# Reading a minibinder's interface with SsaU

A phenylalanine sits on a helix of SsaU, a secretion system apparatus protein from Enterobacteriaceae, in a site that mixes nonpolar side chains with charged ones. What should a 69-residue minibinder set against such a surface?

The target: MKTRRREMQSEIQSGSLAQSVKQSVAVVRNPTHIAVCLGYHPTDMPIPRVLEKGSDAQANYIVNIAERNCIPVVENVELARSLFFEVERGDKIPETLFEPVAALLRMVMKIDYAHSTETP

The starting binder: PSEREMLIYQEGPDLDLAIGFYEAIIKEKKAELKAKGYESKEGKKLQKEIASLKKMAAEHKGRKAALER

In silico complex, binder last:
């Protein structure tokens, strides 16, 4: 029984990053350094949250998962830095970032509005 | 980047999303205030935070109304 807790924690950790990326509505990146996953849903998550973030190799891993899962990846150096340094993983974005995040989400969701009134 | 992209920076639909974020956080803080109590240190801090957030939300709603004129 000695390692069951570790096995469960390891499984949760390895699955949770990939699951966080897959649940994101967008990934914001600084191309060489950082990636930040944003979660949002008007009913279930009405304030955007940083679901996951990473730097260097982990940032590349996040982007690869996002691309394989058709999650939009947006390059925005200043917003990526602000989200990465100011917002802890799992936390809501601060009010100072509401407008730039709203603009990013609006742009990412624009394609869906042009073809349909409903989005995922 | 073009002038049209700068005009797409236009506030209308972005204000709707931002207003929604403010309304959601105000709702959460109101529930927390009720749980913590209005007279507590934490409650008084929450009341100040809610007032500030309501002001920001009202400013965004005013900007939206001005665009619609």
């Amino acid at each position: 029984m000695k390692t069951r807790r570790r096995e469960m924690q390891s499984e949760i950790q390895s699955g949770s990053l990939a699951q966080s990326v897959k649940q994101s509505v967008a990934v914001v990146r600084n191309p060489t350094h950082i990636a930040v996953c944003l979660g949002y849903h008007p009913t279930d998550m009405p304030i955007p949250r940083v679901l996951e973030k990473g730097s260097d190799a982990q940032a590349n891993y996040i982007v690869n998962i996002a691309e394989r899962n058709c999650i939009p990846v947006v390059e925005n150096v200043e917003l990526a830095r602000s989200l990465f340094f100011e917002v802890e993983r799992g936390d809501k974005i601060p009010e100072t970032l509401f407008e730039p995040v709203a603009a990013l989400l609006r742009m990412v969701m624009k394609i869906d509005y042009a073809h349909s009134t409903e989005t995922p | 980047p073009s002038e049209r992209e700068m005009l797409i920076y236009q506030e209308g639909p972005d204000l709707d999303l931002a207003i929604g974020f403010y309304e959601a956080i105000i709702k959460e803080k109101k529930a927390e205030l009720k749980a913590k109590g209005y007279e507590s240190k934490e409650g008084k801090k929450l009341q100040k935070e809610i007032a500030s957030l309501k002001k920001m939300a009202a400013e965004h709603k005013g900007r939206k109304a001005a665009l619609e004129r």

Every structure and binding outcome here is computed rather than measured.

That phenylalanine is the target's F98. The binder's first helix runs across it, reaching from target R106 to target K92, while the second helix meets target E95 and E99. Each step changes the best design so far, called the template, and is compared with it.

## Step 1: F21I and L53M

What do F21I and L53M do to the binder's affinity? They lower it sharply in the prediction, and the template stays.

Binder F21 nestles among target Y40, P48, F98 and A102, while L53, on the second helix, rests against target E95. The variant has no reliable placement. Isoleucine may fill the ring's space poorly, but this pair cannot tell us which change is responsible.

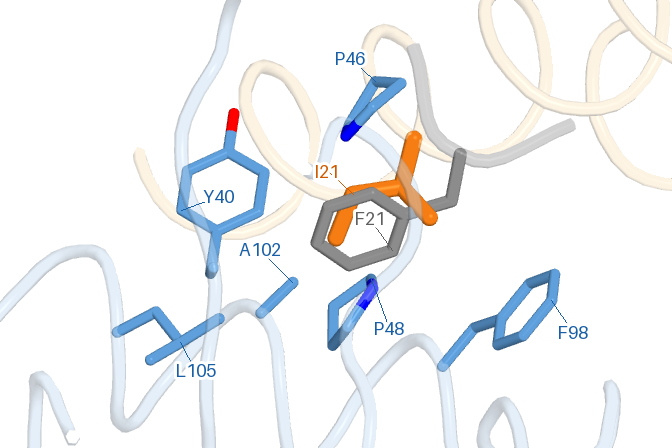
F21I among target Y40, P48, F98 and A102, with the old side chain gray, the new one orange and target residues blue. The close-ups each come from a single predicted structure, whose polar contacts are dashed; the text counts only contacts that most of the models share.

## Step 2: E28R

Would you expect E28R to improve, impair or maintain binding? It is predicted to impair it, so we keep E28.

That glutamate forms a salt bridge with target K92. Arginine still touches K92, but brings a positive charge close to both this lysine and target R49. Attraction has probably become repulsion.

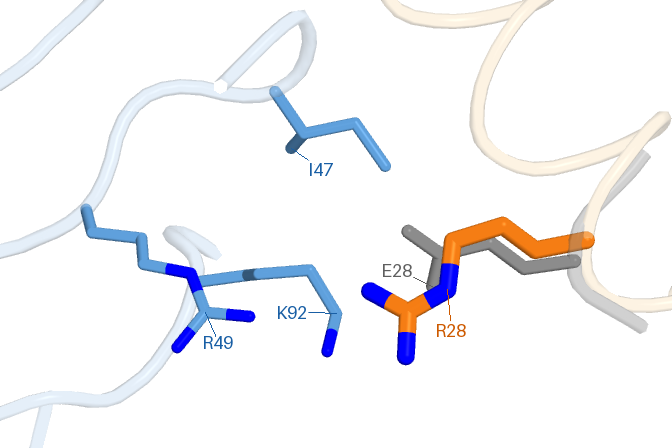
E28R beside target I47, R49 and K92.

## Step 3: I8D and Y22M

Do I8D and Y22M cost us anything? Yes, predicted binding falls, and neither is kept.

Binder position 8 has no lasting contact in either form. At 22, methionine touches target F98 as tyrosine did, though perhaps less snugly than a ring can. Elsewhere, binder M56 gains target E95 and binder L17 loses target Y40.

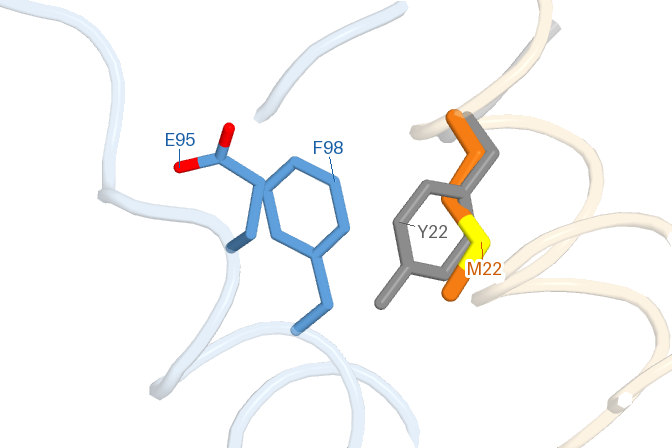
Y22M beside target E95 and F98.

## Step 4: A24G and I25Q

Is the variant with A24G and I25Q an improvement? No, it is a large predicted regression, and we set it aside.

Binder A24 lies against target loop residues P46 and I47, and binder I25 spans I47 and F98. The variant finds no dependable docking position. Glycine tends to loosen a helix and glutamine brings a polar group to a greasy surface, so either could contribute.

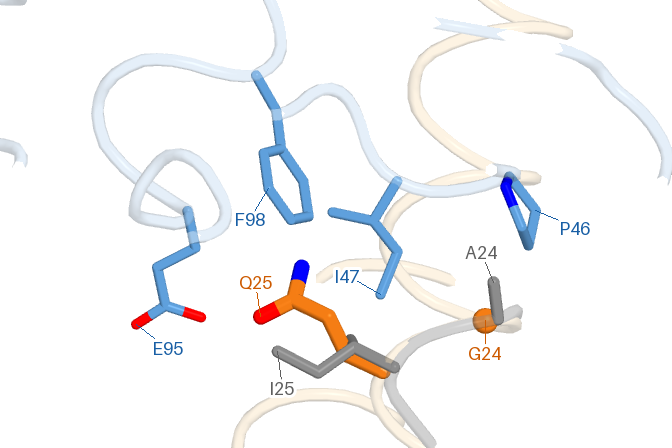
A24G and I25Q, laid onto the template's pose, near target P46, I47, E95 and F98.

## Step 5: D14N and F21I

What is the binding outcome of D14N with F21I? A steep computed reduction, leaving the template in place.

Binder D14 touches target A103 and R106, and asparagine removes its negative charge beside that arginine. The binder also gives up the F21 ring, and its new contacts cannot be assigned. F21I has now appeared in two large losses, which casts suspicion on it without isolating it.

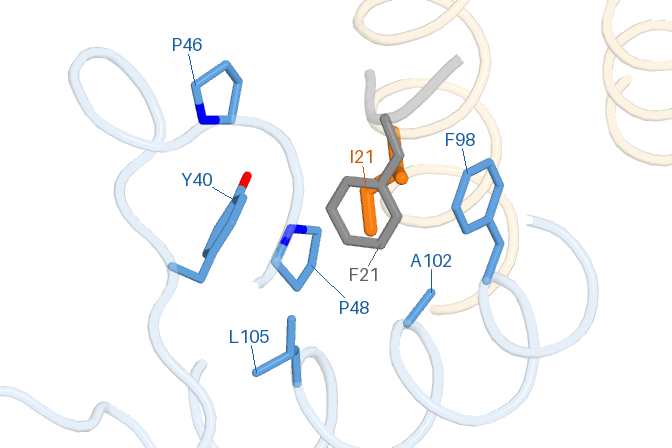
F21I surrounded by target Y40, P48, F98, A102 and L105.

## Step 6: L17R and E28R

Do L17R and E28R weaken or strengthen binding? They are predicted to weaken it greatly, and both are dropped.

Binder L17 lies against target Y40, A102, L105 and R106. Arginine would put a positive charge in a largely nonpolar spot beside R106, although no trustworthy pose emerges to show it. Since E28R alone does less harm, L17R appears to add damage.

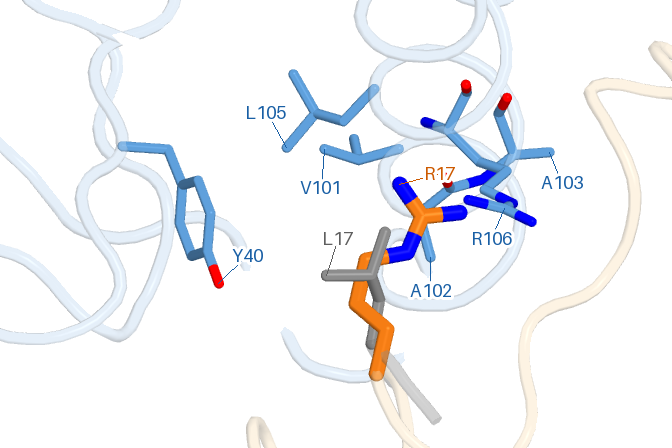
L17R, laid onto the template's pose, among target Y40, A102, L105 and R106.

## Step 7: A24F and E28D

What do A24F and E28D do to affinity? They lower the modelled affinity a great deal, so the template stands.

The variant's placement is uncertain, so we reason from the old contacts. Phenylalanine may be too bulky where alanine meets target P46 and I47. Aspartate keeps the charge of binder E28 but may be too short to reach target K92.

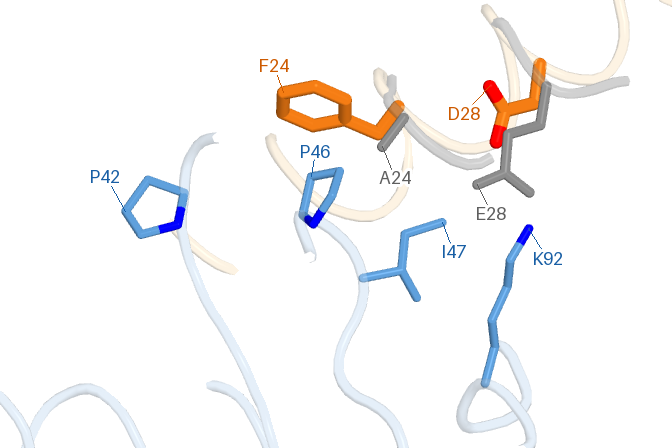
A24F and E28D near target P42, P46, I47 and K92.

## Step 8: F21V and L53H

Would you estimate that F21V and L53H improve, impair or maintain binding? The prediction is severe impairment, and neither goes forward.

No convincing complex forms. Valine probably leaves empty space between target Y40, P48 and F98, while histidine replaces leucine's packing against target E95 with a more polar ring. We cannot separate their effects.

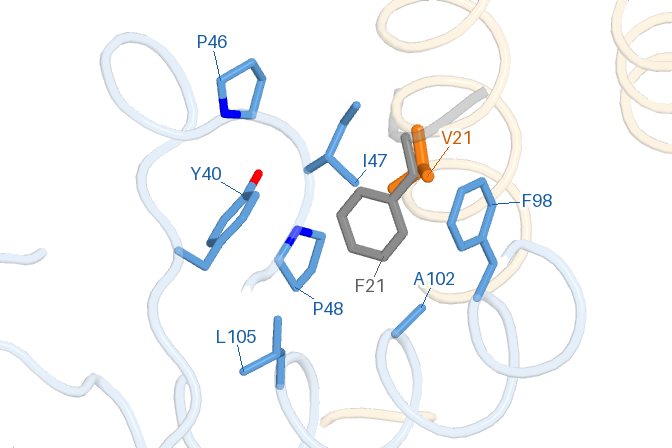
F21V, laid onto the template's pose, among target Y40, P48, F98 and A102.

## Step 9: D16E and I25L

Do D16E and I25L cost us anything? No, the design gains predicted binding, and both enter the template.

Binder position 16 makes no steady contact before or after, and L25 touches target I47 and F98 just as isoleucine did. The contacts therefore do not explain the gain. Both new residues favor helices more than those they replace, which might steady the first helix.

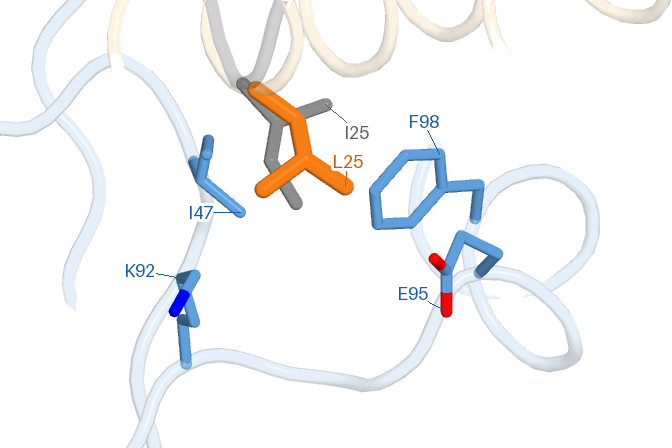
I25L beside target I47, K92, E95 and F98.

## Step 10: F21Y and L53A

Does the variant with F21Y and L53A represent an improvement? No, computed binding regresses badly, and we keep the template.

Tyrosine preserves the ring at binder position 21 but adds a hydroxyl, which may not fit between target Y40, P48 and F98. Alanine trims the side chain that meets target E95. With no settled pose, either explanation remains open.

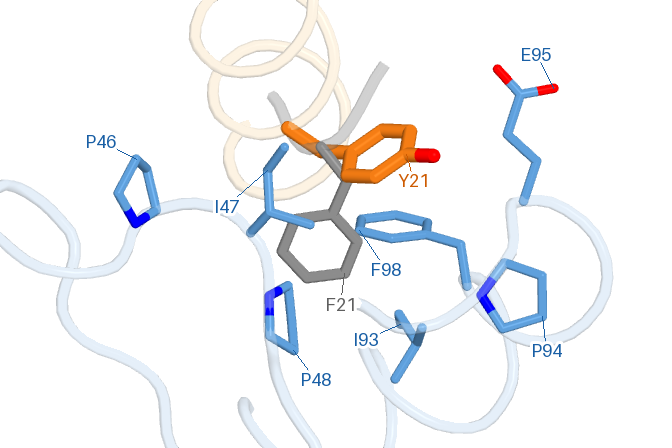
F21Y with target P46, I47, P48, E95 and F98.

## Step 11: L17R and L25F

What is the binding outcome of L17R with L25F? A large predicted reduction, so both are discarded.

Binder R17 hydrogen-bonds to target Y40 and still touches A102 and L105, but no longer R106. Binder F25 keeps target I47 and trades F98 for K92. The whole binder shifts: its L7 meets target M107, its I8 makes a backbone hydrogen bond with target R106, and its Y9 hydrogen-bonds to target E99. These additions apparently cannot repay the disturbed nonpolar packing.

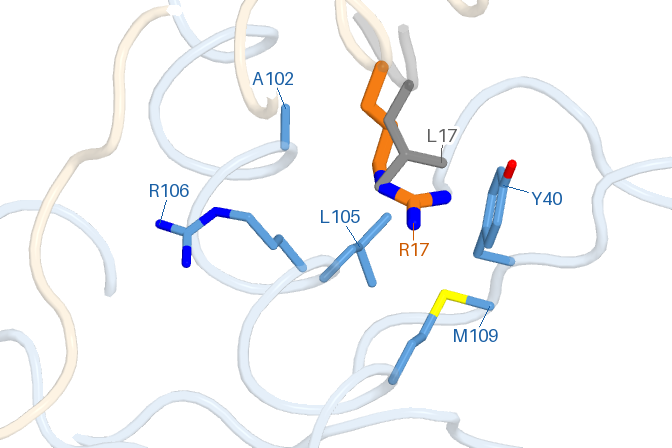
L17R among target Y40, A102, L105, R106 and M109.

## Step 12: Y22M

Does Y22M alone weaken or strengthen binding? It weakens it in the prediction, so Y22 stays.

In this template the tyrosine touches target E95 and F98, whereas methionine reaches only F98. Here the loss belongs to a single change, and it suggests that the broad ring covers this stretch of target helix better than a slender chain does.

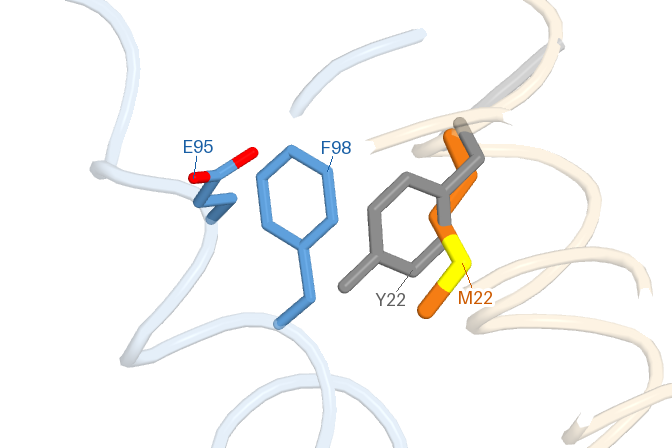
Y22M next to target E95 and F98.

## Step 13: Y9M and G12I

What do Y9M and G12I do to affinity? They raise the computed affinity, and both join the template.

Neither position holds a steady contact before or after this step, but their neighbors respond. Binder Q10 now leans on target R106 and makes a backbone hydrogen bond with it, and binder D14 gains a salt bridge to the same arginine. Replacing glycine may firm up the helix, though Y9M could equally contribute.

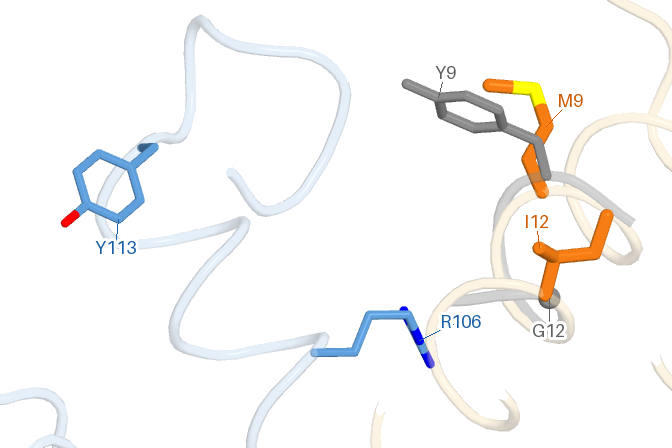
Y9M and G12I with target R106 and Y113.

## Step 14: P13T

Do you expect P13T to improve, impair or maintain binding? It is predicted to improve it, and T13 is carried forward.

Proline touches target R106, and threonine keeps that contact while adding target I111. Binder D14 gains target A102, although binder L17 loses target Y40 and L105, and binder L25 loses target F98. The reach to I111, or the backbone NH that proline lacks, may outweigh those losses.

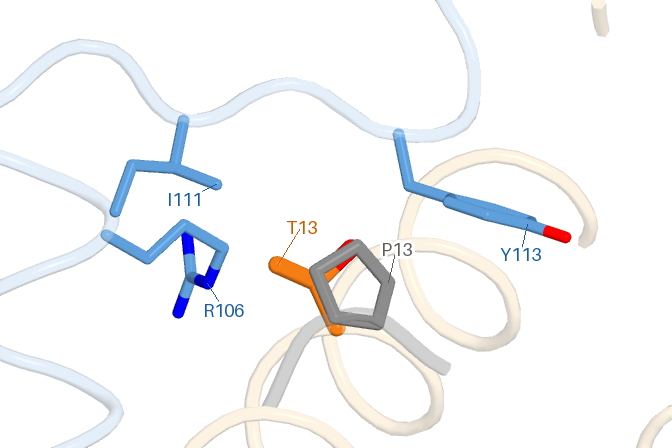
P13T beside target R106, I111 and Y113.

## Step 15: D14F and M56R

Do D14F and M56R cost us anything? No, predicted binding roughly holds, but without a gain the template stays.

Binder F14 gives up the salt bridge to target R106, retains packing on A102, A103 and R106, and adds E99. Binder M56 only grazes target E95, whereas R56 forms a salt bridge with E99.

Elsewhere, binder E11 pairs with target R106, and binder L17 regains target Y40 and L105. Binder Q10, F21 and Y22 lose packing on target R106, L105 and E95, respectively. Gains and losses seem to cancel.

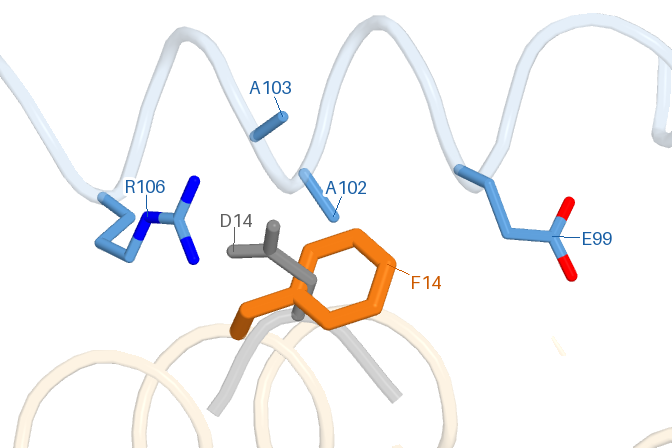
D14F against target E99, A102, A103 and R106.

## Step 16: L17I

Is the L17I variant an improvement? No, modelled binding is about the same, and L17 remains.

Isoleucine touches target A102, R106 and I111, just as leucine does. This spot appears to accept either shape of a medium-sized nonpolar side chain.

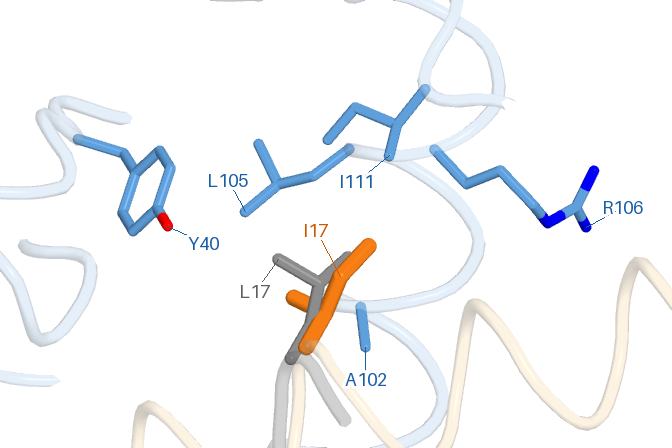
L17I among target Y40, A102, L105, R106 and I111.

## What SsaU asks of a binder

The best design is the template from step 14, carrying Y9M, G12I, P13T, D16E and I25L. Its predicted binding is far better than the start's, and its interface is modelled with confidence.

Its sequence: PSEREMLIMQEITDLELAIGFYEALIKEKKAELKAKGYESKEGKKLQKEIASLKKMAAEHKGRKAALER

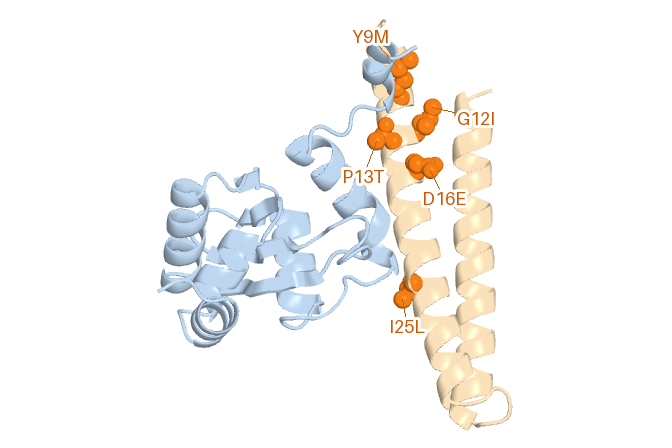
The final complex, with the target pale blue, the binder pale orange and side chains that differ from the start as orange spheres.

The predictions favor a nonpolar face on the binder's first helix. At its center, F21 meets target Y40, P48, F98, A102 and L105. Every variant replacing it, even with tyrosine, fares far worse, though each carries a second change. Around it, the favored residues are leucine or isoleucine at 17, tyrosine over methionine at 22 and, on evidence from paired changes, alanine at 24 and leucine at 25 against the target loop.

Toward the edges, the predictions favor glutamate at 28 facing target K92, and threonine over proline at 13 beside target R106 and I111. Binder Q10 and D14 also engage R106, although the D14 salt bridge appears replaceable, and I12 rests on target Y113 in the final model. On the second helix, L53 meets target E95, while H60 hydrogen-bonds to target E99 and R63 pairs with its charge. None of these three is tested alone.

The predictions argue against arginine at 17 or 28, near the target's own positive charges. More tentatively, they disfavor glycine or a bulky ring at 24, and a polar or aromatic side chain at 25.